# Side-chain changes in a minibinder against an ABM domain-containing protein

The target is an ABM domain-containing protein from Alteromonadales.

Target sequence: MFIVMIEFVVKEGCEKQFIEKWTKVTQGIYLFKGALGSRLHRNENGELIAYAQWPNRETWEKSNEIVMSEHYEEERKLMFDALNVEETKIIYKMEIEKDYLQIRAF

Starting binder sequence: SLLEAYRAVKQAWYLALKIAGKLEEPPPSVDRKLDAHPIPEEDIELLIEQQKKKIRELIKESSPEAKKKIKELLKTLVDEGYLSEDDGFFDDN

Backbone model:
Amino acid sequence: MFIVMIEFVVKEGCEKQFIEKWTKVTQGIYLFKGALGSRLHRNENGELIAYAQWPNRETWEKSNEIVMSEHYEEERKLMFDALNVEETKIIYKMEIEKDYLQIRAF
Amino acid sequence: SLLEAYRAVKQAWYLALKIAGKLEEPPPSVDRKLDAHPIPEEDIELLIEQQKKKIRELIKESSPEAKKKIKELLKTLVDEGYLSEDDGFFDDN
């Protein structure tokens, strides 16, 4: 399983828009691009960091070549409008070495 | 429902891959929260058709033994109403 961690730099006043659109876009990426889901975090400095799961690196690399439906591509455009795209960056690309995470029943 | 049909066809795709010997490790089940936000019905229909196309292509590439097993799997989904005899899975060749 391939893991990508992304630090988002959000434009002033746009955080609510970003989080709302990120949530919808994440559903589209799961449905159309073969992703395994994502979790959005806020670090101790208040910055927004996503953890994203992919089956393998190849699926993640090819995802940029996949166009989602019009609905999800429009949401993606609105998500990017809330970002300083030039400062938003991937901070980690990782393979799972060992997986001992406990899955919650609830 | 249309979402239930999508989940069934997606599961059939993974089982068909396993039958064809193309799934060495099962992918993680990540359909949790699939319905956390409404999905446009036309997008679900598109996704179902994309999965059907993948299954048809897999059947064409599969050995005669794998074809038979995949078709047996798909017949249960036809009986449950998630697939149709007209979806092109049971055409020979």

All structures and effects described here are predictions from a structural model, plausible but untested by experiment.

## Helix 2, its flanking loops and helix 3

What does I39V, in the binder's loop between helices 2 and 3, do to the starting design?

Result: The predicted effect is neutral, so the starting design remains the reference, the best design so far and the basis of each new variant. Valine, one carbon smaller, still rests against target L31 but no longer reaches target Q27. Binder L34 also trades its backbone hydrogen bond to Q27 for a packing contact.

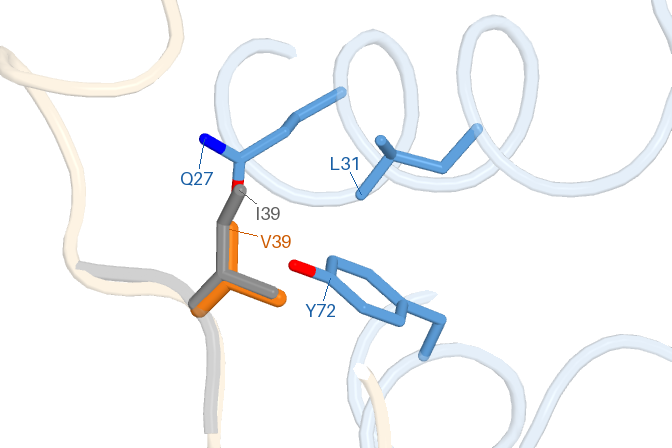
Binder mutation I39V with target Q27, L31 and Y72, showing the old side chain in gray, the new one in orange and the target's residues in blue. Here and below, any dashes link polar atoms that lie close in one sampled model; some don't hold up in repeat predictions, and the text doesn't count them.

What happens when R32K in helix 2 is paired with L47D in helix 3?

Result: The pair is predicted to destabilize the complex greatly. In the reference, binder R32 has no lasting contact, while L47 lies against target L31 and F32. The variant cannot be placed reliably on the target. Putting a carboxylate against two hydrophobic side chains is the likelier cause, though neither mutation is tested alone.

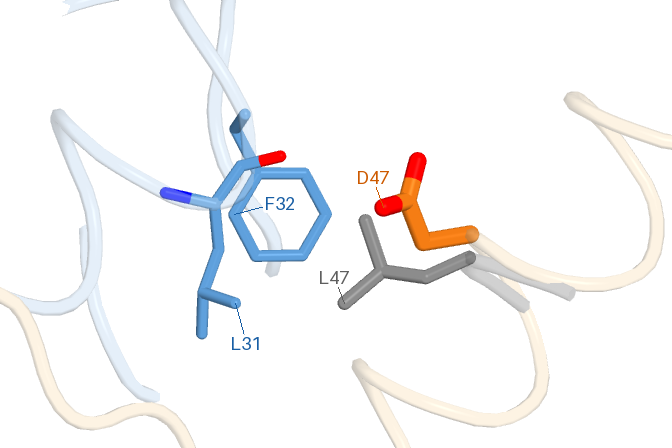
L47D, overlaid on the reference pose, with target L31 and F32.

How does H37E, in the loop after helix 2, fare?

Result: There is no clear predicted gain or loss. Like histidine, glutamate touches target T23 and hydrogen-bonds through its backbone to target Q27. A backbone bond needs no particular side chain, which may explain the tolerance.

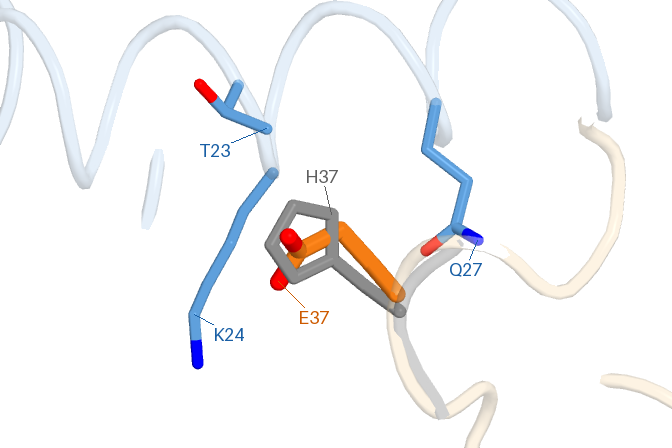
H37E beside target T23, K24 and Q27.

What about V30R and I39H, in the loops on either side of helix 2?

Result: This variant brings a large predicted loss. Binder V30 normally leans on target Y30 and makes a backbone hydrogen bond to it, while I39 covers target Q27 and L31. With both replaced, no dependable binding arrangement emerges. Polar side chains may suit these packing roles poorly, but the two effects cannot be separated.

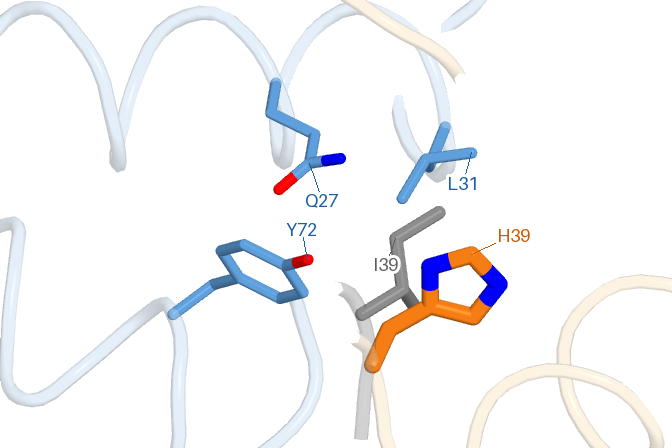
I39H with target Q27, L31 and Y72.

What follows from D43N, near the start of helix 3?

Result: The predicted effect is negative. Binder D43 hydrogen-bonds to target S69 and sits against target F32, whereas the asparagine variant has an uncertain position on the target. The two side chains are nearly the same size, so the charge or stronger hydrogen-bond acceptance of aspartate probably matters.

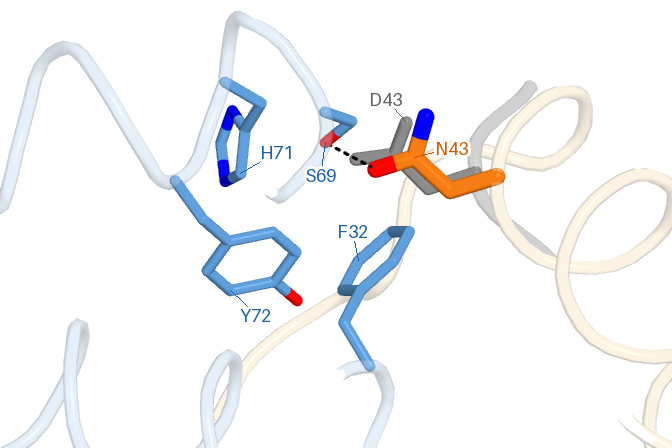
D43N among target F32, S69, H71 and Y72.

And if D43N is combined with D31P in helix 2?

Result: The predicted loss is large. Binder D31 hydrogen-bonds to target Y30 through both backbone and side chain, and proline has neither a backbone NH nor a polar side chain. Disturbing this site along with the bond to target S69 may explain why the pair fares worse than D43N alone, although there is no trustworthy modelled complex to inspect.

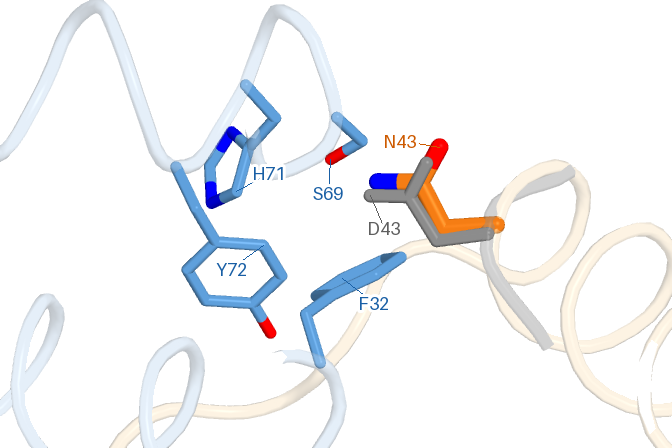
D43N, superimposed on the reference pose, with target F32, S69, H71 and Y72.

How does the binder respond to the loop mutations P28K and I39Y?

Result: Together they are predicted to destabilize the complex. Binder P28 only grazes target L36, while I39 fits against target Q27 and L31. The new contacts cannot be assigned with confidence. Tyrosine may be too bulky or polar for a position that accepts valine, but a contribution from the lysine is possible.

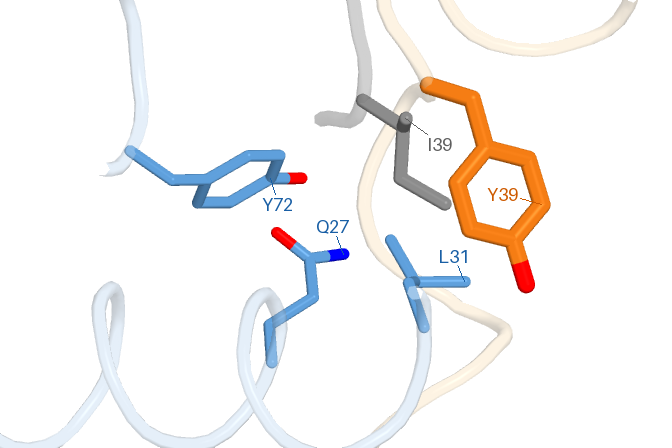
I39Y near target Q27, L31 and Y72.

What does P28I do by itself in the loop before helix 2?

Result: Predicted stability is about unchanged. The faint contact with target L36 disappears, and binder D31 gains some packing against target Y30. The proline ring appears to contribute little in this reference.

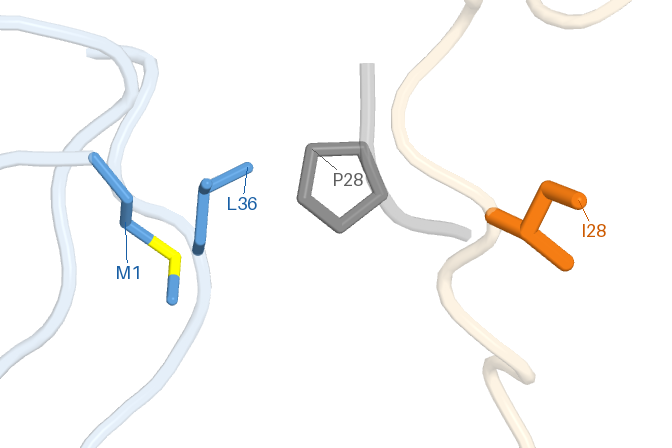
P28I with target M1 and L36.

What does D31P do by itself at the start of helix 2?

Result: Its predicted effect is neutral. Both hydrogen bonds from binder position 31 to target Y30 vanish, as does the one from binder K10, so they seem dispensable here. Proline is also often tolerated in the first turn of a helix. The large loss alongside D43N suggests that this tolerance depends on the rest of the interface being intact.

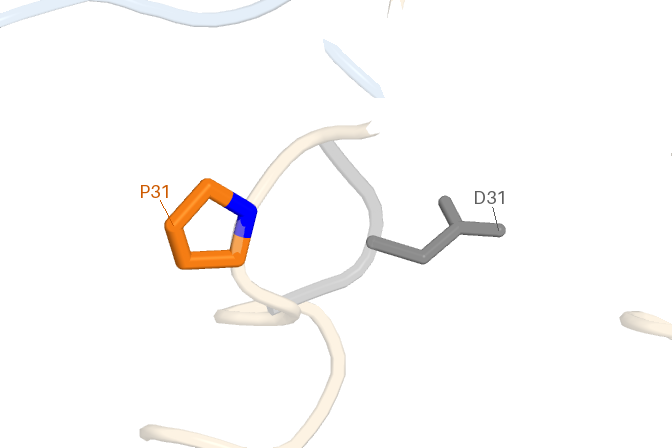
D31P, with the old binder overlaid on the new pose and no target residue near enough to draw.

What comes of L34Y in helix 2 together with Q50A in helix 3?

Result: The outcome is a predicted loss. Binder L34 nestles against target Y30 and L31 and makes a backbone hydrogen bond to target Q27, while Q50 just brushes target F32. How the variant would dock is unclear. Tyrosine could crowd the leucine's site, or alanine could remove useful contact at the edge.

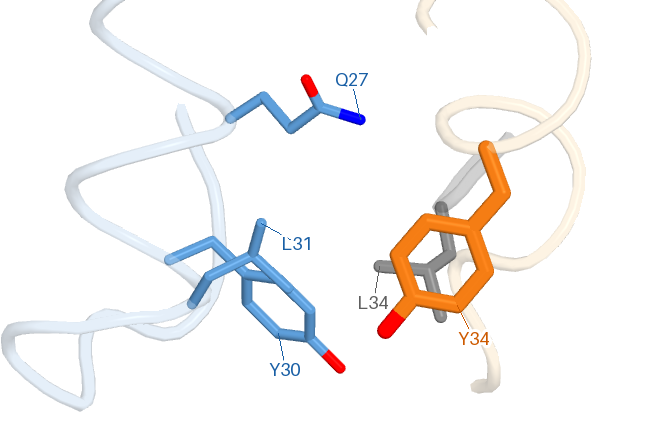
L34Y beside target Q27, Y30 and L31.

## Across the three contacting helices

What is the effect of Y6F in helix 1 with E57D in helix 3?

Result: The pair is predicted to destabilize the complex. Binder Y6 touches target L31, E57 has no consistent partner, and the variant yields no reliable placement. Both mutations are conservative, removing a hydroxyl and a methylene group respectively, and the contacts do not explain the loss.

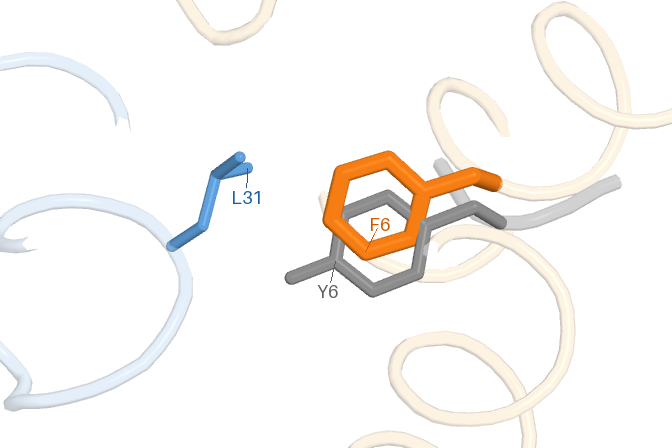
Y6F next to target L31.

How does D43I in helix 3 compare with the reference?

Result: The predicted effect is strongly negative. An isoleucine side chain cannot make the aspartate's hydrogen bond to target S69, and the model finds no convincing fit, despite the hydrophobic target F32 nearby. Taken with D43N, this points to a preference for a small, charged hydrogen-bond acceptor.

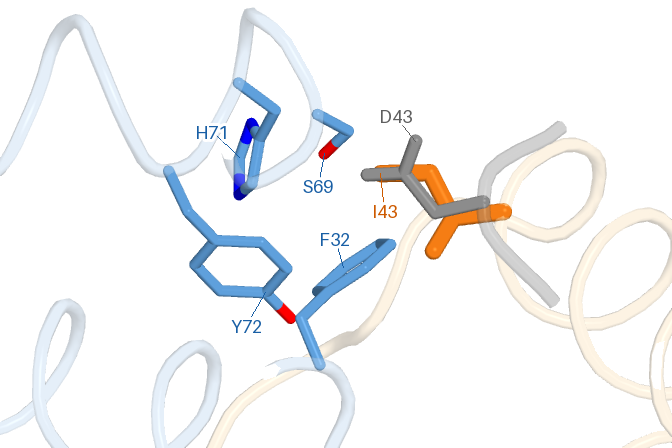
D43I among target F32, S69, H71 and Y72.

What if Y6F in helix 1 is paired with K33I in helix 2?

Result: This variant is predicted to stabilize the complex and becomes the reference, carrying both mutations forward. Binder K33 has no steady partner, but I33 lies against target Q27 and Y30 and adds a backbone hydrogen bond to Q27. Binder F6 keeps the contact with target L31. Nearby packing shifts, with binder K10, D31 and H37 gaining contacts while L34 and I39 give some up.

A hydrophobic side chain against the ring of target Y30 is a plausible source of the gain, but no variant isolates either mutation.

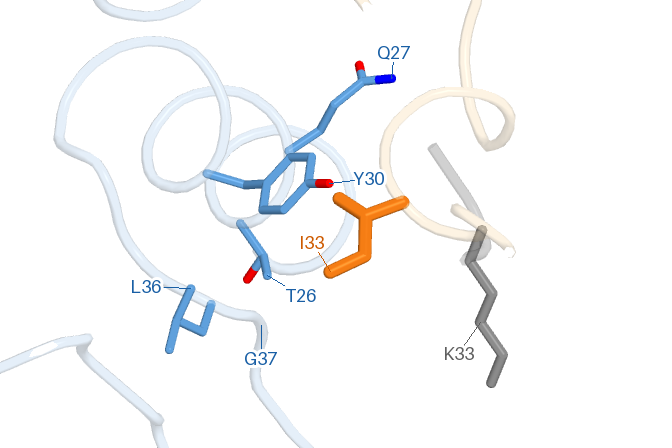
Binder K33I with target T26, Q27, Y30, L36 and G37.

What does Y14L in helix 1 change?

Result: It brings a large predicted gain and joins Y6F and K33I in the reference. Leucine contacts target L36, as tyrosine does, so the differences lie mostly around it. Binder K10 gains a hydrogen bond to the backbone of target A35, and binder W13 settles against target G34 and P55, while binder D31 loses its side-chain bond and packing with target Y30. The smaller side chain probably lets helix 1 seat more closely, helping its neighbours reach the target.

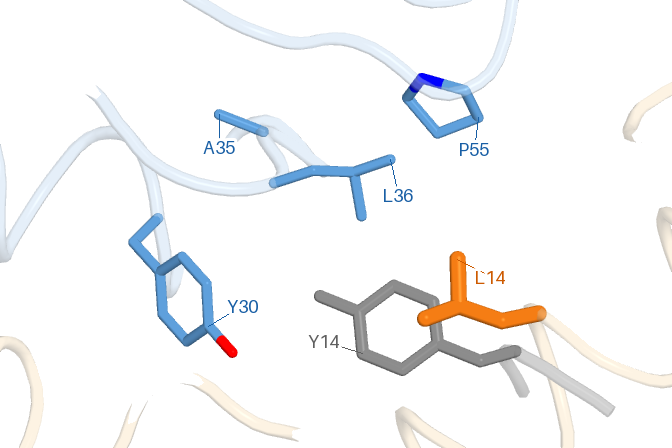
Y14L with target Y30, A35, L36 and P55.

How do L47A and K54M, both in helix 3, fare together?

Result: The predicted effect is positive, and both enter the reference. Binder A47 still meets target L31 and F32. Binder K54 hydrogen-bonds to the backbone of target F32, whereas M54 lightly skims target F32, K33, G34 and I66. Elsewhere, binder F6 gains contact with target Y30, L34 regains target L31, and D43 shifts its packing from target F32 to Y72.

A small nonpolar residue and a flexible, uncharged one may let the helix settle differently, though their shares are unknown. Alanine also preserves the nonpolar character that L47D removes.

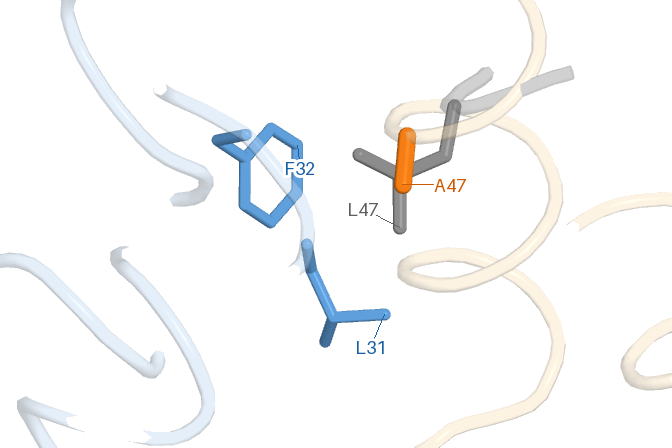
L47A facing target L31 and F32.

What happens with I33F in helix 2 and D43L in helix 3?

Result: The combination gives a predicted loss. Binder F33 still touches target Q27 and Y30 but lacks the backbone hydrogen bond to Q27. Binder L43 rests on target H71 and Y72, without the bond to target S69. Binder V30 and L34 lose their backbone bonds to the target too, although L14 and D31 gain contacts. The added packing seems not to repay the lost hydrogen bonds, and either mutation could be responsible.

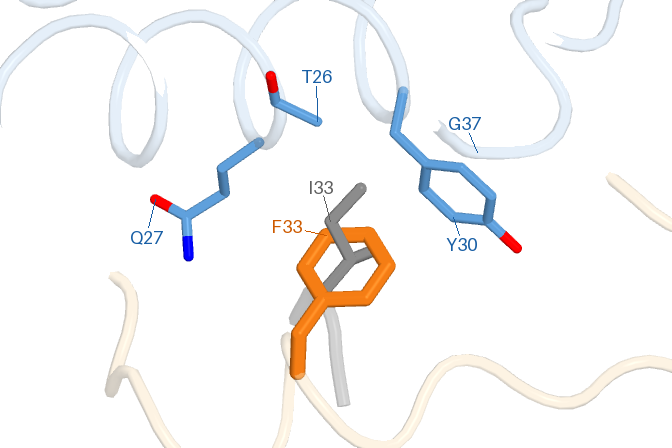
I33F with target T26, Q27, Y30 and G37.

## The loop after helix 1 and the middle of helix 3

What do K22H in the loop and Q50E in helix 3 do together?

Result: The predicted effect is about neutral, and the reference stays as it is. Binder H22 keeps the backbone hydrogen bond to target N56 but loses the lysine's salt bridge to target E58. Binder E50 lies against target F32 and I66, as glutamine does, and M54 sits more firmly on target K33 and G34. The salt bridge may be worth little, or the other changes may offset its loss.

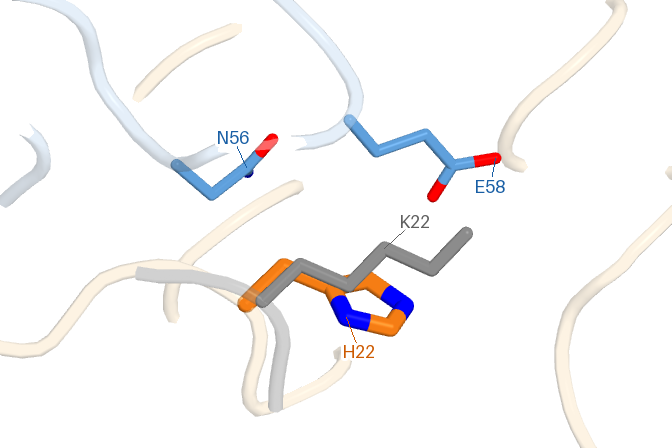
K22H near target N56 and E58.

## The whole interface

The best design overall carries Y6F, Y14L, K33I, L47A and K54M. It shows a large predicted gain over the start, and its interface is modelled with confidence.

Final binder sequence: SLLEAFRAVKQAWLLALKIAGKLEEPPPSVDRILDAHPIPEEDIELAIEQQKKMIRELIKESSPEAKKKIKELLKTLVDEGYLSEDDGFFDDN

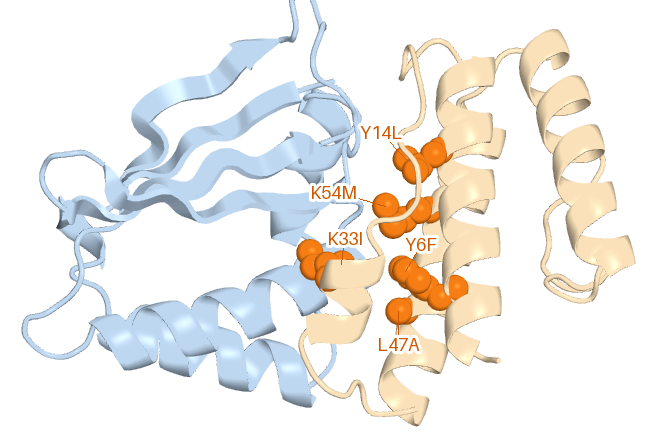
The final complex, with the target in pale blue, the binder in pale orange and the side chains that differ from the start as orange spheres.

What does this target want from a binder?

The predictions favor nonpolar cover for the target helix bearing Q27, Y30, L31 and F32. Binder F6, V30, I33, L34, I39, L46 and A47 supply it, while the backbone at positions 30, 33, 34 and 37 hydrogen-bonds to target Y30 or Q27. Aliphatic side chains suit most of this patch: isoleucine or valine serves at binder position 39, and alanine suffices at 47 in the company of M54.

A second patch, around target G34, A35, L36 and P55, meets binder K10, W13, L14 and L17. Leucine in place of tyrosine at position 14 is the one predicted gain traceable to a single mutation. Among the polar contacts, the predictions most clearly favor aspartate at binder position 43, bonded to target S69, since every variant that replaces it fares worse.

The predictions argue against a negative charge at binder position 47, arginine at 30, and aromatic rings at 33, 34 or 39, although each of these warnings comes from paired mutations. Binder positions 28, 31 and 37 each accept a very different side chain with little predicted change, but a mutation tolerated alone, such as D31P, may become costly when another contact is weakened.